# Fitting a nanobody to a methyltransferase domain-containing protein

The target is a methyltransferase domain-containing protein from an Acidimicrobiia bacterium.

Target sequence: MDTQPWSRFRAGLYSILFRAPKTNRLLVDLAGLSPADRVLDIGCGPGAAVRMAAEVAAESVGVDRADPMIDIARRRSRGLGNVRFEVGSAEALPFPDGAFTIVLAAHSFHHWEDRRAGLAEVARVLADGGRLLILEQYGKKHGLNDAQAATVQADMEELGFGGVKPAKHDKQLLISGDAGP

Starting nanobody, numbered sequentially along the chain: QVQLQESGGGLVQAGGSLRLSCAASGGTFVILAMGWFRQAPGKEREFVAASIVANGKTYYADSVRGRFTISRDNAKNTVYLEMNSLKPEDTAVYYCAAWATPVDSQDDNLLDTFWGQGTQVTVSS

Folding the sequences together gives this model.
Amino acid sequence: MDTQPWSRFRAGLYSILFRAPKTNRLLVDLAGLSPADRVLDIGCGPGAAVRMAAEVAAESVGVDRADPMIDIARRRSRGLGNVRFEVGSAEALPFPDGAFTIVLAAHSFHHWEDRRAGLAEVARVLADGGRLLILEQYGKKHGLNDAQAATVQADMEELGFGGVKPAKHDKQLLISGDAGP
Amino acid sequence: QVQLQESGGGLVQAGGSLRLSCAASGGTFVILAMGWFRQAPGKEREFVAASIVANGKTYYADSVRGRFTISRDNAKNTVYLEMNSLKPEDTAVYYCAAWATPVDSQDDNLLDTFWGQGTQVTVSS
Repeated sequence: MDTQPWSRFRAGLYSILFRAPKTNRLLVDLAGLSPADRVLDIGCGPGAAVRMAAEVAAESVGVDRADPMIDIARRRSRGLGNVRFEVGSAEALPFPDGAFTIVLAAHSFHHWEDRRAGLAEVARVLADGGRLLILEQYGKKHGLNDAQAATVQADMEELGFGGVKPAKHDKQLLISGDAGP
Repeated sequence: QVQLQESGGGLVQAGGSLRLSCAASGGTFVILAMGWFRQAPGKEREFVAASIVANGKTYYADSVRGRFTISRDNAKNTVYLEMNSLKPEDTAVYYCAAWATPVDSQDDNLLDTFWGQGTQVTVSS
């Protein structure tokens, strides 16, 4: 048996704490932002995608359950008037109903403790006609496979999301949908 | 720079226990994980245990699993190693390690490793 606890620790640390810069760029590009958008990034880490979205959107907000990530995000984003960060979880978003027009979750959705509760919170904080974009590695242990994607699509549809579509982008899987009126 | 201050090493009889502590300081970095390595005379430095701040997940070398427990006090940036059922084979210099990112980096993926000076643990038979 090949046991390497050190290697597992390093893989765990890197995979949880940072998203690749190209993943952040892809997510923001796929969102198709307009100047009227109010964006939430769930699992924002150090806030790179939040800052990218803020270049276009009226407001860009990040949430992450890890206090040290939010500390980093705030410090690296000082001076930006349309950016803010909160400590929180997908299952209990610290935001009012209808606060956002777009919700993003890249490489964080597979870590949610209760995916259905998180999706219900997303539906709650999205304005009517708002969009959810979930981006995950395709087929990876720390991503989503076809069966898991089908389950997510079904849960979103049951929660009232329309137009739910899984789509492949290179080695990534995008699941998107529109919040109901 | 992150500075690491270890304490708690010493001499103990086989079967005994020790608790190591390591406090991290350095206001220009955010600590993302902390852990312990050890180096016995004539041997390479080896991983002992580590904990990730964000999710609290812990990792242990096979040789210490079940006997050692790593824990953290996030408010103090301090990591502990509770070492029970100590054996002469556990005799080593124990080094604290921290994995941290600079607060003002342009590189959101930058991760640096910092080391303590080491504390001696000696387990007599």

Every structure and effect described here comes from computational prediction, not from measurement.

## Round 1: I31A

The nanobody's Ile31, in CDR1, has no consistent contact with the target. What happens when I31A trims it to a methyl group?

The mutation is predicted to leave binding about the same. Ala31 only grazes the target's Pro68, so this side chain probably contributes little. The starting design remains the template, the best design so far, on which the next round builds.

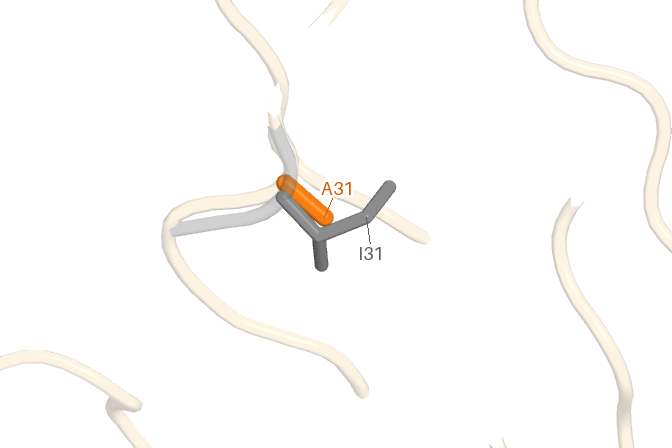
I31A, with no target residue near enough to draw; close-ups show the old side chain in gray, the new one in orange and target residues in blue. These views use one predicted model apiece and draw its polar contacts as dashes; only those that persist from model to model count as bonds in the text.

## Round 2: A33H, N55H, L111R

Ala33 in CDR1 rests on the target's Phe9 and Leu13, Asn55 in CDR2 brushes its Ile16, and Leu111 in CDR3 lies against its Leu13 and Phe18. How does the nanobody fare with A33H, N55H and L111R together?

The trio is predicted to diminish binding sharply, and the template is kept. No reliable pose emerges, so the new contacts are unknown. Placing histidine and charged arginine against a hydrophobic surface is a plausible cause, but no single mutation can be blamed.

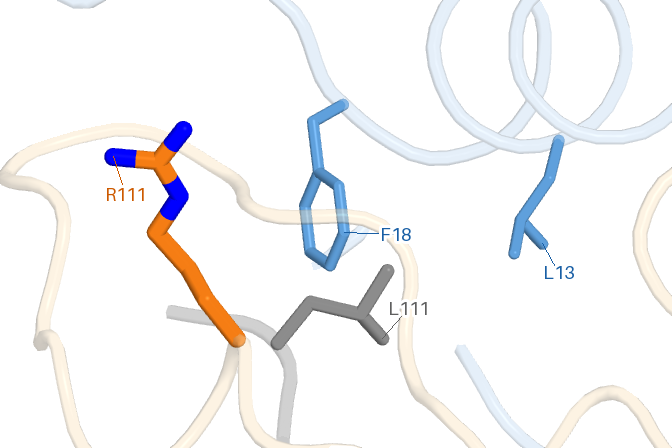
L111R, overlaid on the template's pose, with the target's Leu13 and Phe18.

## Round 3: L32D, Y59W

Leu32 in CDR1 meets the target's Leu17, while Tyr59 in CDR2 leans on its Arg8 and Phe9. What follows from L32D and Y59W?

A large loss of binding is predicted, and both mutations are dropped. The complex cannot be placed with confidence. Aspartate may pay for shedding water beside a leucine, or tryptophan may be too large for its site; the round cannot separate these possibilities.

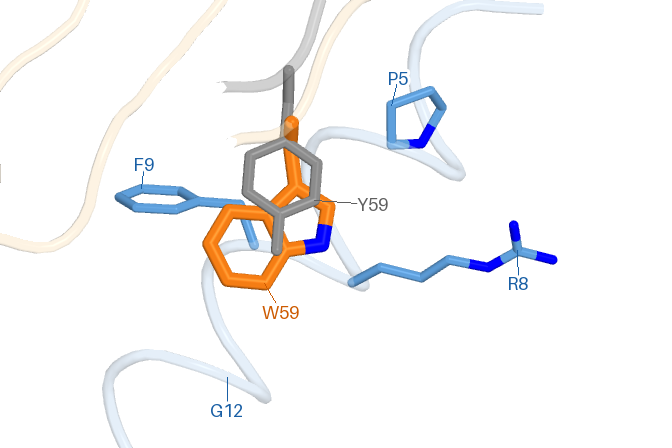
Y59W with the target's Pro5, Arg8, Phe9 and Gly12.

## Round 4: I31L, D107E, L110R

Ile31 has no steady partner, and in CDR3, Asp107 and Leu110 only skim the target's Arg76 and Phe18, respectively. Do I31L, D107E and L110R make a difference?

Predicted binding hardly moves, so the template stands. Leu31 finds no partner, Glu107 and Arg110 keep the same faint contacts, and the nanobody's Asp108 loses its packing on the target's Pro46. These positions seem peripheral enough to accept even a new charge.

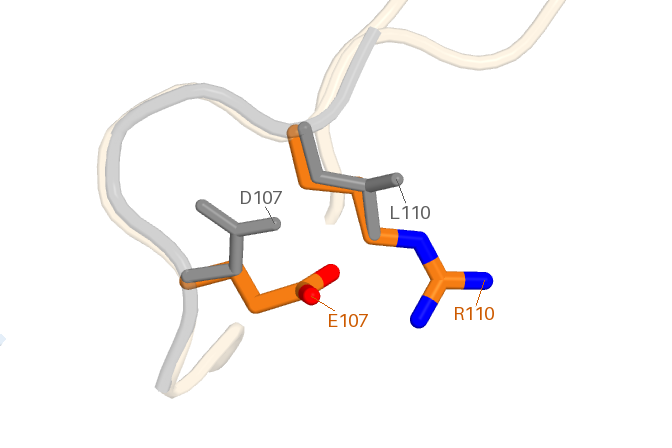
L110R and D107E, with no target residue close enough to be drawn.

## Round 5: A33I, D104W, S105Y

Ala33 sits on the target's Phe9 and Leu13. In CDR3, Asp104 forms a salt bridge with the target's Arg78, and Ser105 lightly touches its Arg76. What do the larger side chains of A33I, D104W and S105Y do?

They are predicted to diminish binding greatly and are not retained. There is no trustworthy pose to inspect. Position 33 may lack room for either isoleucine or histidine, although removing an acid and adding two aromatic rings to CDR3 could equally explain this result.

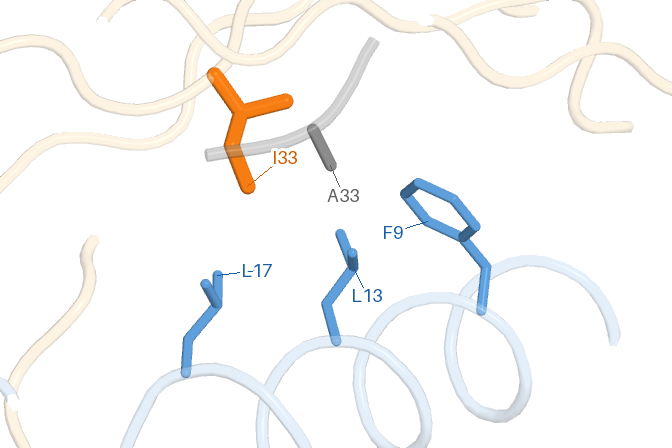
A33I with the target's Phe9, Leu13 and Leu17.

## Round 6: V30F, S105T

Val30 in CDR1 contacts Pro68 and Ile72 on a target helix, and Ser105 just reaches the target's Arg76. What is the effect of V30F with S105T?

The pair is predicted to boost binding, and this variant becomes the template. Phe30 lies along the target's Asp71, Ile72 and Arg75, while Thr105 remains marginal. The nanobody's Phe47 gains contact with the target's Phe9, and its Thr101 leaves Ile72. A ring can cover both isoleucine and the aliphatic stem of arginine, which makes Phe30 the likelier contributor, though it is not tested alone.

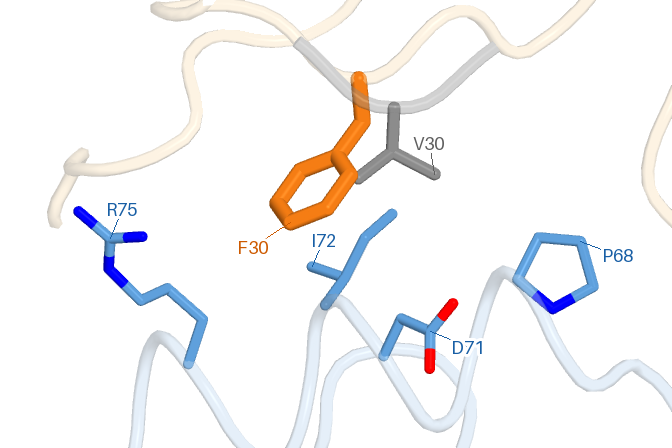
V30F with the target's Pro68, Asp71, Ile72 and Arg75.

## Round 7: A54L

Ala54 in CDR2 sits at the fringe of the target's Ile16, Ala66 and Pro68. How does A54L alter binding?

This mutation is predicted to diminish binding and is set aside. Leu54 does pack against the target's Leu17, Pro68 and Met69, and the nanobody's Asn109 and Leu111 pick up contact with Phe18. However, its Phe47 loses the target's Phe9, and Val103 loses a backbone hydrogen bond to Arg76. The extra bulk may nudge the nanobody out of register, trading local gains for losses farther away.

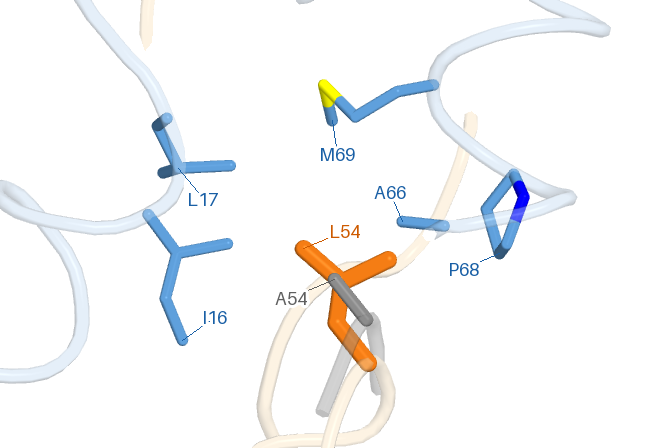
A54L with the target's Ile16, Leu17, Ala66, Pro68 and Met69.

## Round 8: N55R

Asn55 makes only glancing contact with the target's Ile16. What happens when N55R puts a long, positively charged side chain there?

N55R is predicted to boost binding and joins the template. Arg55 hydrogen-bonds to the backbone of the target's Ile16 and Leu17, packs against Ile16 and Met69, and forms a salt bridge with Asp64. Arginine probably suits this spot because its stem crosses nonpolar surface while its tip reaches an acid and the carbonyls at a helix end.

The pose also shifts. The nanobody's Leu32 gains the target's Phe18, and framework residues Phe37 and Arg45 gain Phe9 and Trp6, respectively. Meanwhile, Ala33 leaves Phe9, and Phe47 leaves Pro5 and Trp6.

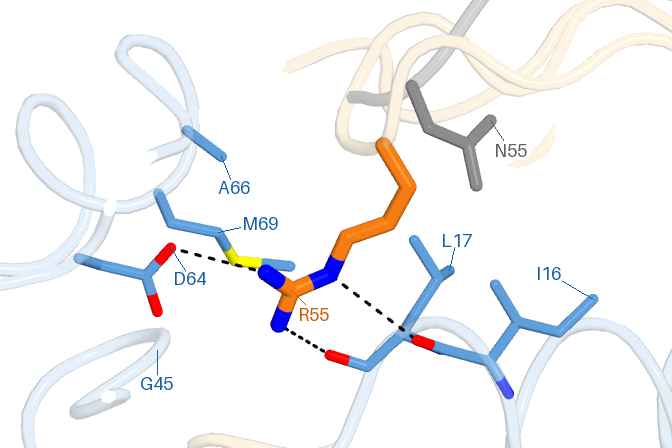
N55R with the target's Ile16, Leu17, Asp64 and Met69.

## Round 9: F30A, R55W, N109D

Phe30 covers the target's Asp71, Ile72 and Arg75, and Arg55 links its Ile16, Leu17, Asp64 and Met69. Asn109 in CDR3 packs on the target's Tyr14 and Phe18 and hydrogen-bonds to Tyr14 and the Arg19 backbone. What comes of F30A, R55W and N109D?

Binding is predicted to fall steeply, so the template is unchanged. Ala30 retains only Ile72, Trp55 rests on the target's Ile16 and Arg65 without arginine's polar bonds, and Asp109 merely brushes Phe18. Aspartate lacks asparagine's side-chain hydrogen-bond donor, which may explain the missing bonds there. All three sites lose interactions, so the cost may be shared.

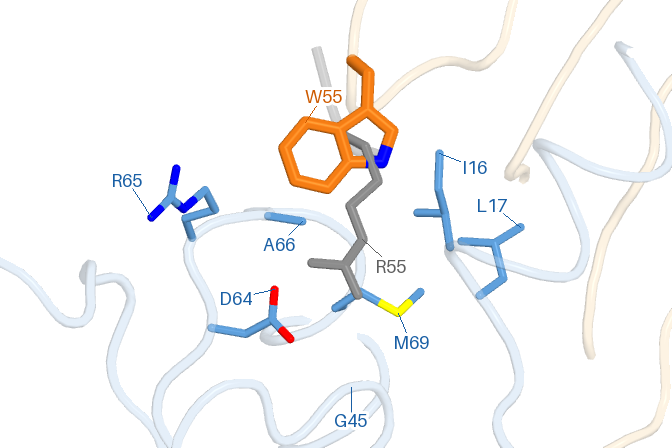
R55W with the target's Ile16, Leu17, Asp64, Arg65 and Met69.

## Round 10: L32F, D108I

Leu32 touches the target's Leu17 and Phe18. Asp108 in CDR3 packs on the target's Pro46 and Ala48, forms salt bridges with Arg51 and Arg76, and has a backbone hydrogen bond to Arg76. How do L32F and D108I fare?

Together they are predicted to diminish binding severely, and neither is kept. Ile108 only packs on Arg76, while Phe32 meets Leu17 and Ile72. The pose moves, with the nanobody's Phe37 and Phe47 losing the target's Phe9. Depriving the target's arginines of their acidic partner is a likely cause, though the larger Phe32 may contribute.

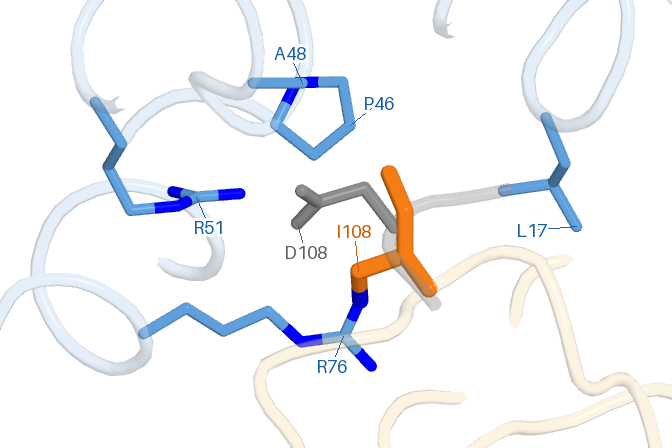
D108I with the target's Pro46, Ala48, Arg51 and Arg76.

## Round 11: A50V, Q106R, D112H

Ala50 in CDR2 contacts the target's Phe9, whereas Gln106 and Asp112 in CDR3 have no lasting partners. What do A50V, Q106R and D112H change?

The combination is predicted to boost binding, and all three mutations enter the template. Val50 still meets Phe9, and Arg106 and His112 make no steady contact. The nanobody's Ile52 and Arg55 gain the target's Leu17, and Lys57 gains Ile16, while Arg45 loses Trp6 and Leu111 loses its packing on Arg10. Valine may seat CDR2 more snugly on this helix, but this round alone cannot assign the credit.

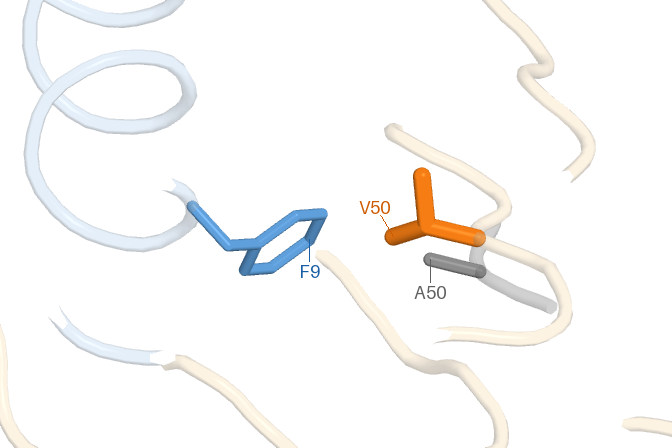
A50V with the target's Phe9.

## Round 12: V50A

Val50 lies against the target's Phe9. What if V50A restores alanine while Arg106 and His112 stay?

The reversal is predicted to diminish binding by a wide margin, so the template keeps valine. Ala50 still touches Phe9, but the nanobody's Leu32, Phe37 and Ile52 lose the target's Phe18, Phe9 and Leu17, respectively. Contacts from the starting design return, including Phe47 on the target's Pro5 and Trp6. This isolates Val50 as important in the present template, probably because its extra methyl groups steady the newer pose.

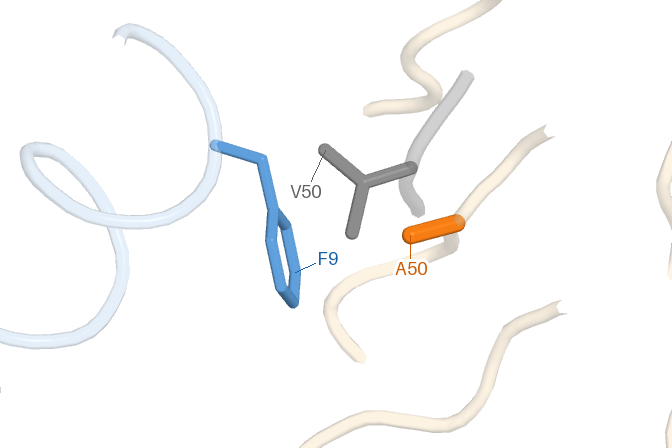
V50A with the target's Phe9.

## Round 13: T105V

Thr105 is in slight contact with the target's Arg76. Does T105V, which replaces a hydroxyl with a methyl, matter?

It is predicted to diminish binding, and threonine stays. Val105 makes a backbone hydrogen bond to Arg76, and the nanobody's Asn109 and Leu111 gain contacts with the target's Tyr14. Its Lys57 and Asp108, however, lose Ile16 and Pro46. These trades do not clearly explain the result; the hydroxyl may help shape or solvate the loop.

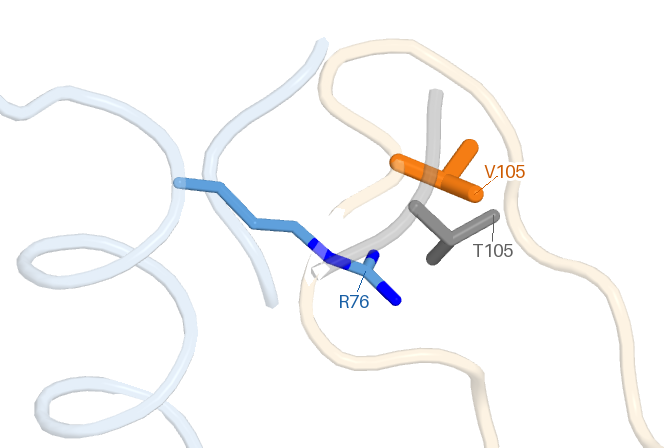
T105V with the target's Arg76.

## Round 14: L110M

Leu110 only grazes the target's Phe18. What does the more flexible side chain of L110M do?

No real change in binding is predicted, and the template retains leucine. Met110 is just as marginal, although the nanobody's Asp108 and Leu111 lose packing on the target's Pro46 and Leu13. As with arginine in round 4, this position appears to tolerate substitution.

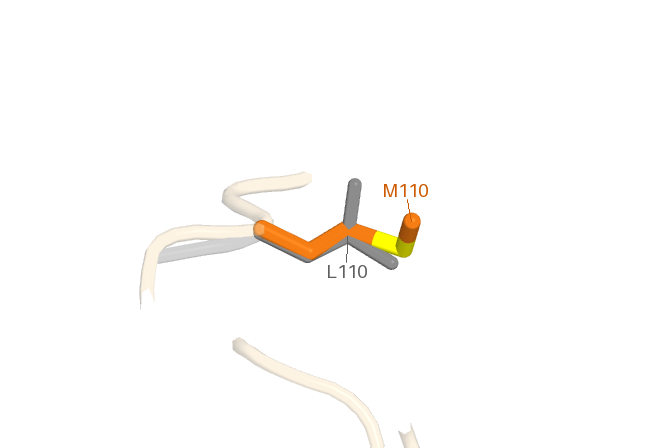
L110M, with no target residue within drawing range.

## Round 15: F30M, D104P, L111Y

Phe30 spans the target's Asp71, Ile72 and Arg75, and Asp104 now only brushes Arg75. Leu111 packs against the target's Leu13, Leu17 and Phe18, with a backbone hydrogen bond to Arg10. What results from F30M, D104P and L111Y?

The set is predicted to diminish binding heavily, leaving the template in place. Met30 no longer reaches Arg75, Pro104 has no stable contact, and Tyr111 lies on Tyr14 and Phe18, away from the target's leucines. CDR2 also loses packing on the target's Ile16 and Leu17. Tyrosine may fit poorly where leucine nestled, and proline may constrain CDR3, but their effects cannot be separated from that of Met30.

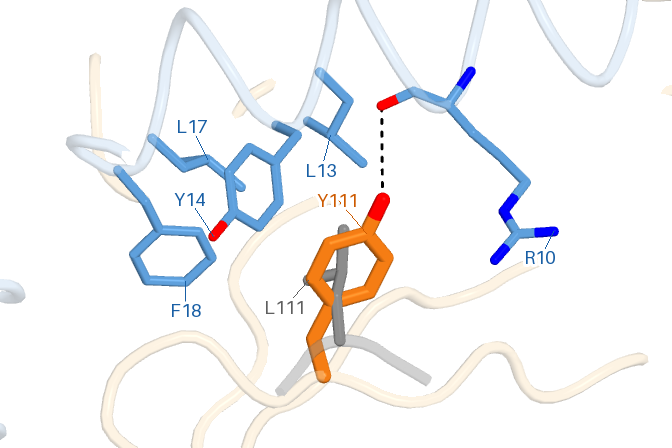
L111Y with the target's Arg10, Leu13, Tyr14, Leu17 and Phe18.

## The resulting design

The best design is the template from round 11, carrying V30F, A50V, N55R, S105T, Q106R and D112H. It is predicted to bind far better than the starting nanobody, with a confidently modelled interface.

Final sequence: QVQLQESGGGLVQAGGSLRLSCAASGGTFFILAMGWFRQAPGKEREFVAVSIVARGKTYYADSVRGRFTISRDNAKNTVYLEMNSLKPEDTAVYYCAAWATPVDTRDDNLLHTFWGQGTQVTVSS

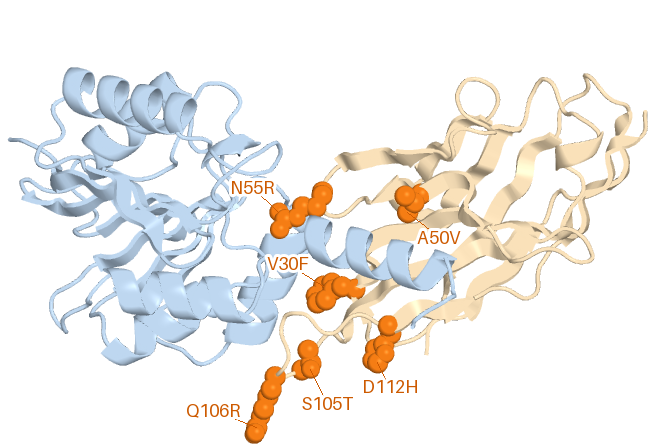
The final complex, with the target in pale blue, the nanobody in pale orange and side chains that differ from the start as orange spheres.

## What this target wants from a binder

The predictions favor hydrophobic cover for the target's stretch from Trp6 to Phe18. The nanobody's Phe37, Phe47, Val50 and Trp99 gather around Phe9, with valine clearly preferred to alanine at position 50. Its Leu32, Ile52 and Leu111 supply aliphatic partners along the target's Leu13 to Phe18, and Phe30 lays a ring on a second helix at Ile72 and Arg75.

They also favor matched polar groups around this surface. The nanobody's Arg55, whose benefit is seen in isolation, reaches the target's Asp64 and the backbone of Ile16 and Leu17. Its acidic Asp108 pairs with the target's Arg51 and Arg76, and its Asn109 hydrogen-bonds to Tyr14 and Arg19. Nanobody positions 31, 107 and 110 tolerate the substitutions tried.

On single-mutation evidence, the predictions disfavor leucine at 54, alanine at 50 and valine in place of Thr105. More tentatively, since these changes come in groups, they argue against enlarging Ala33, putting charge or aromatic rings at 32 or 111, replacing Phe30, and removing the polar bonds of Arg55, Asp108 or Asn109.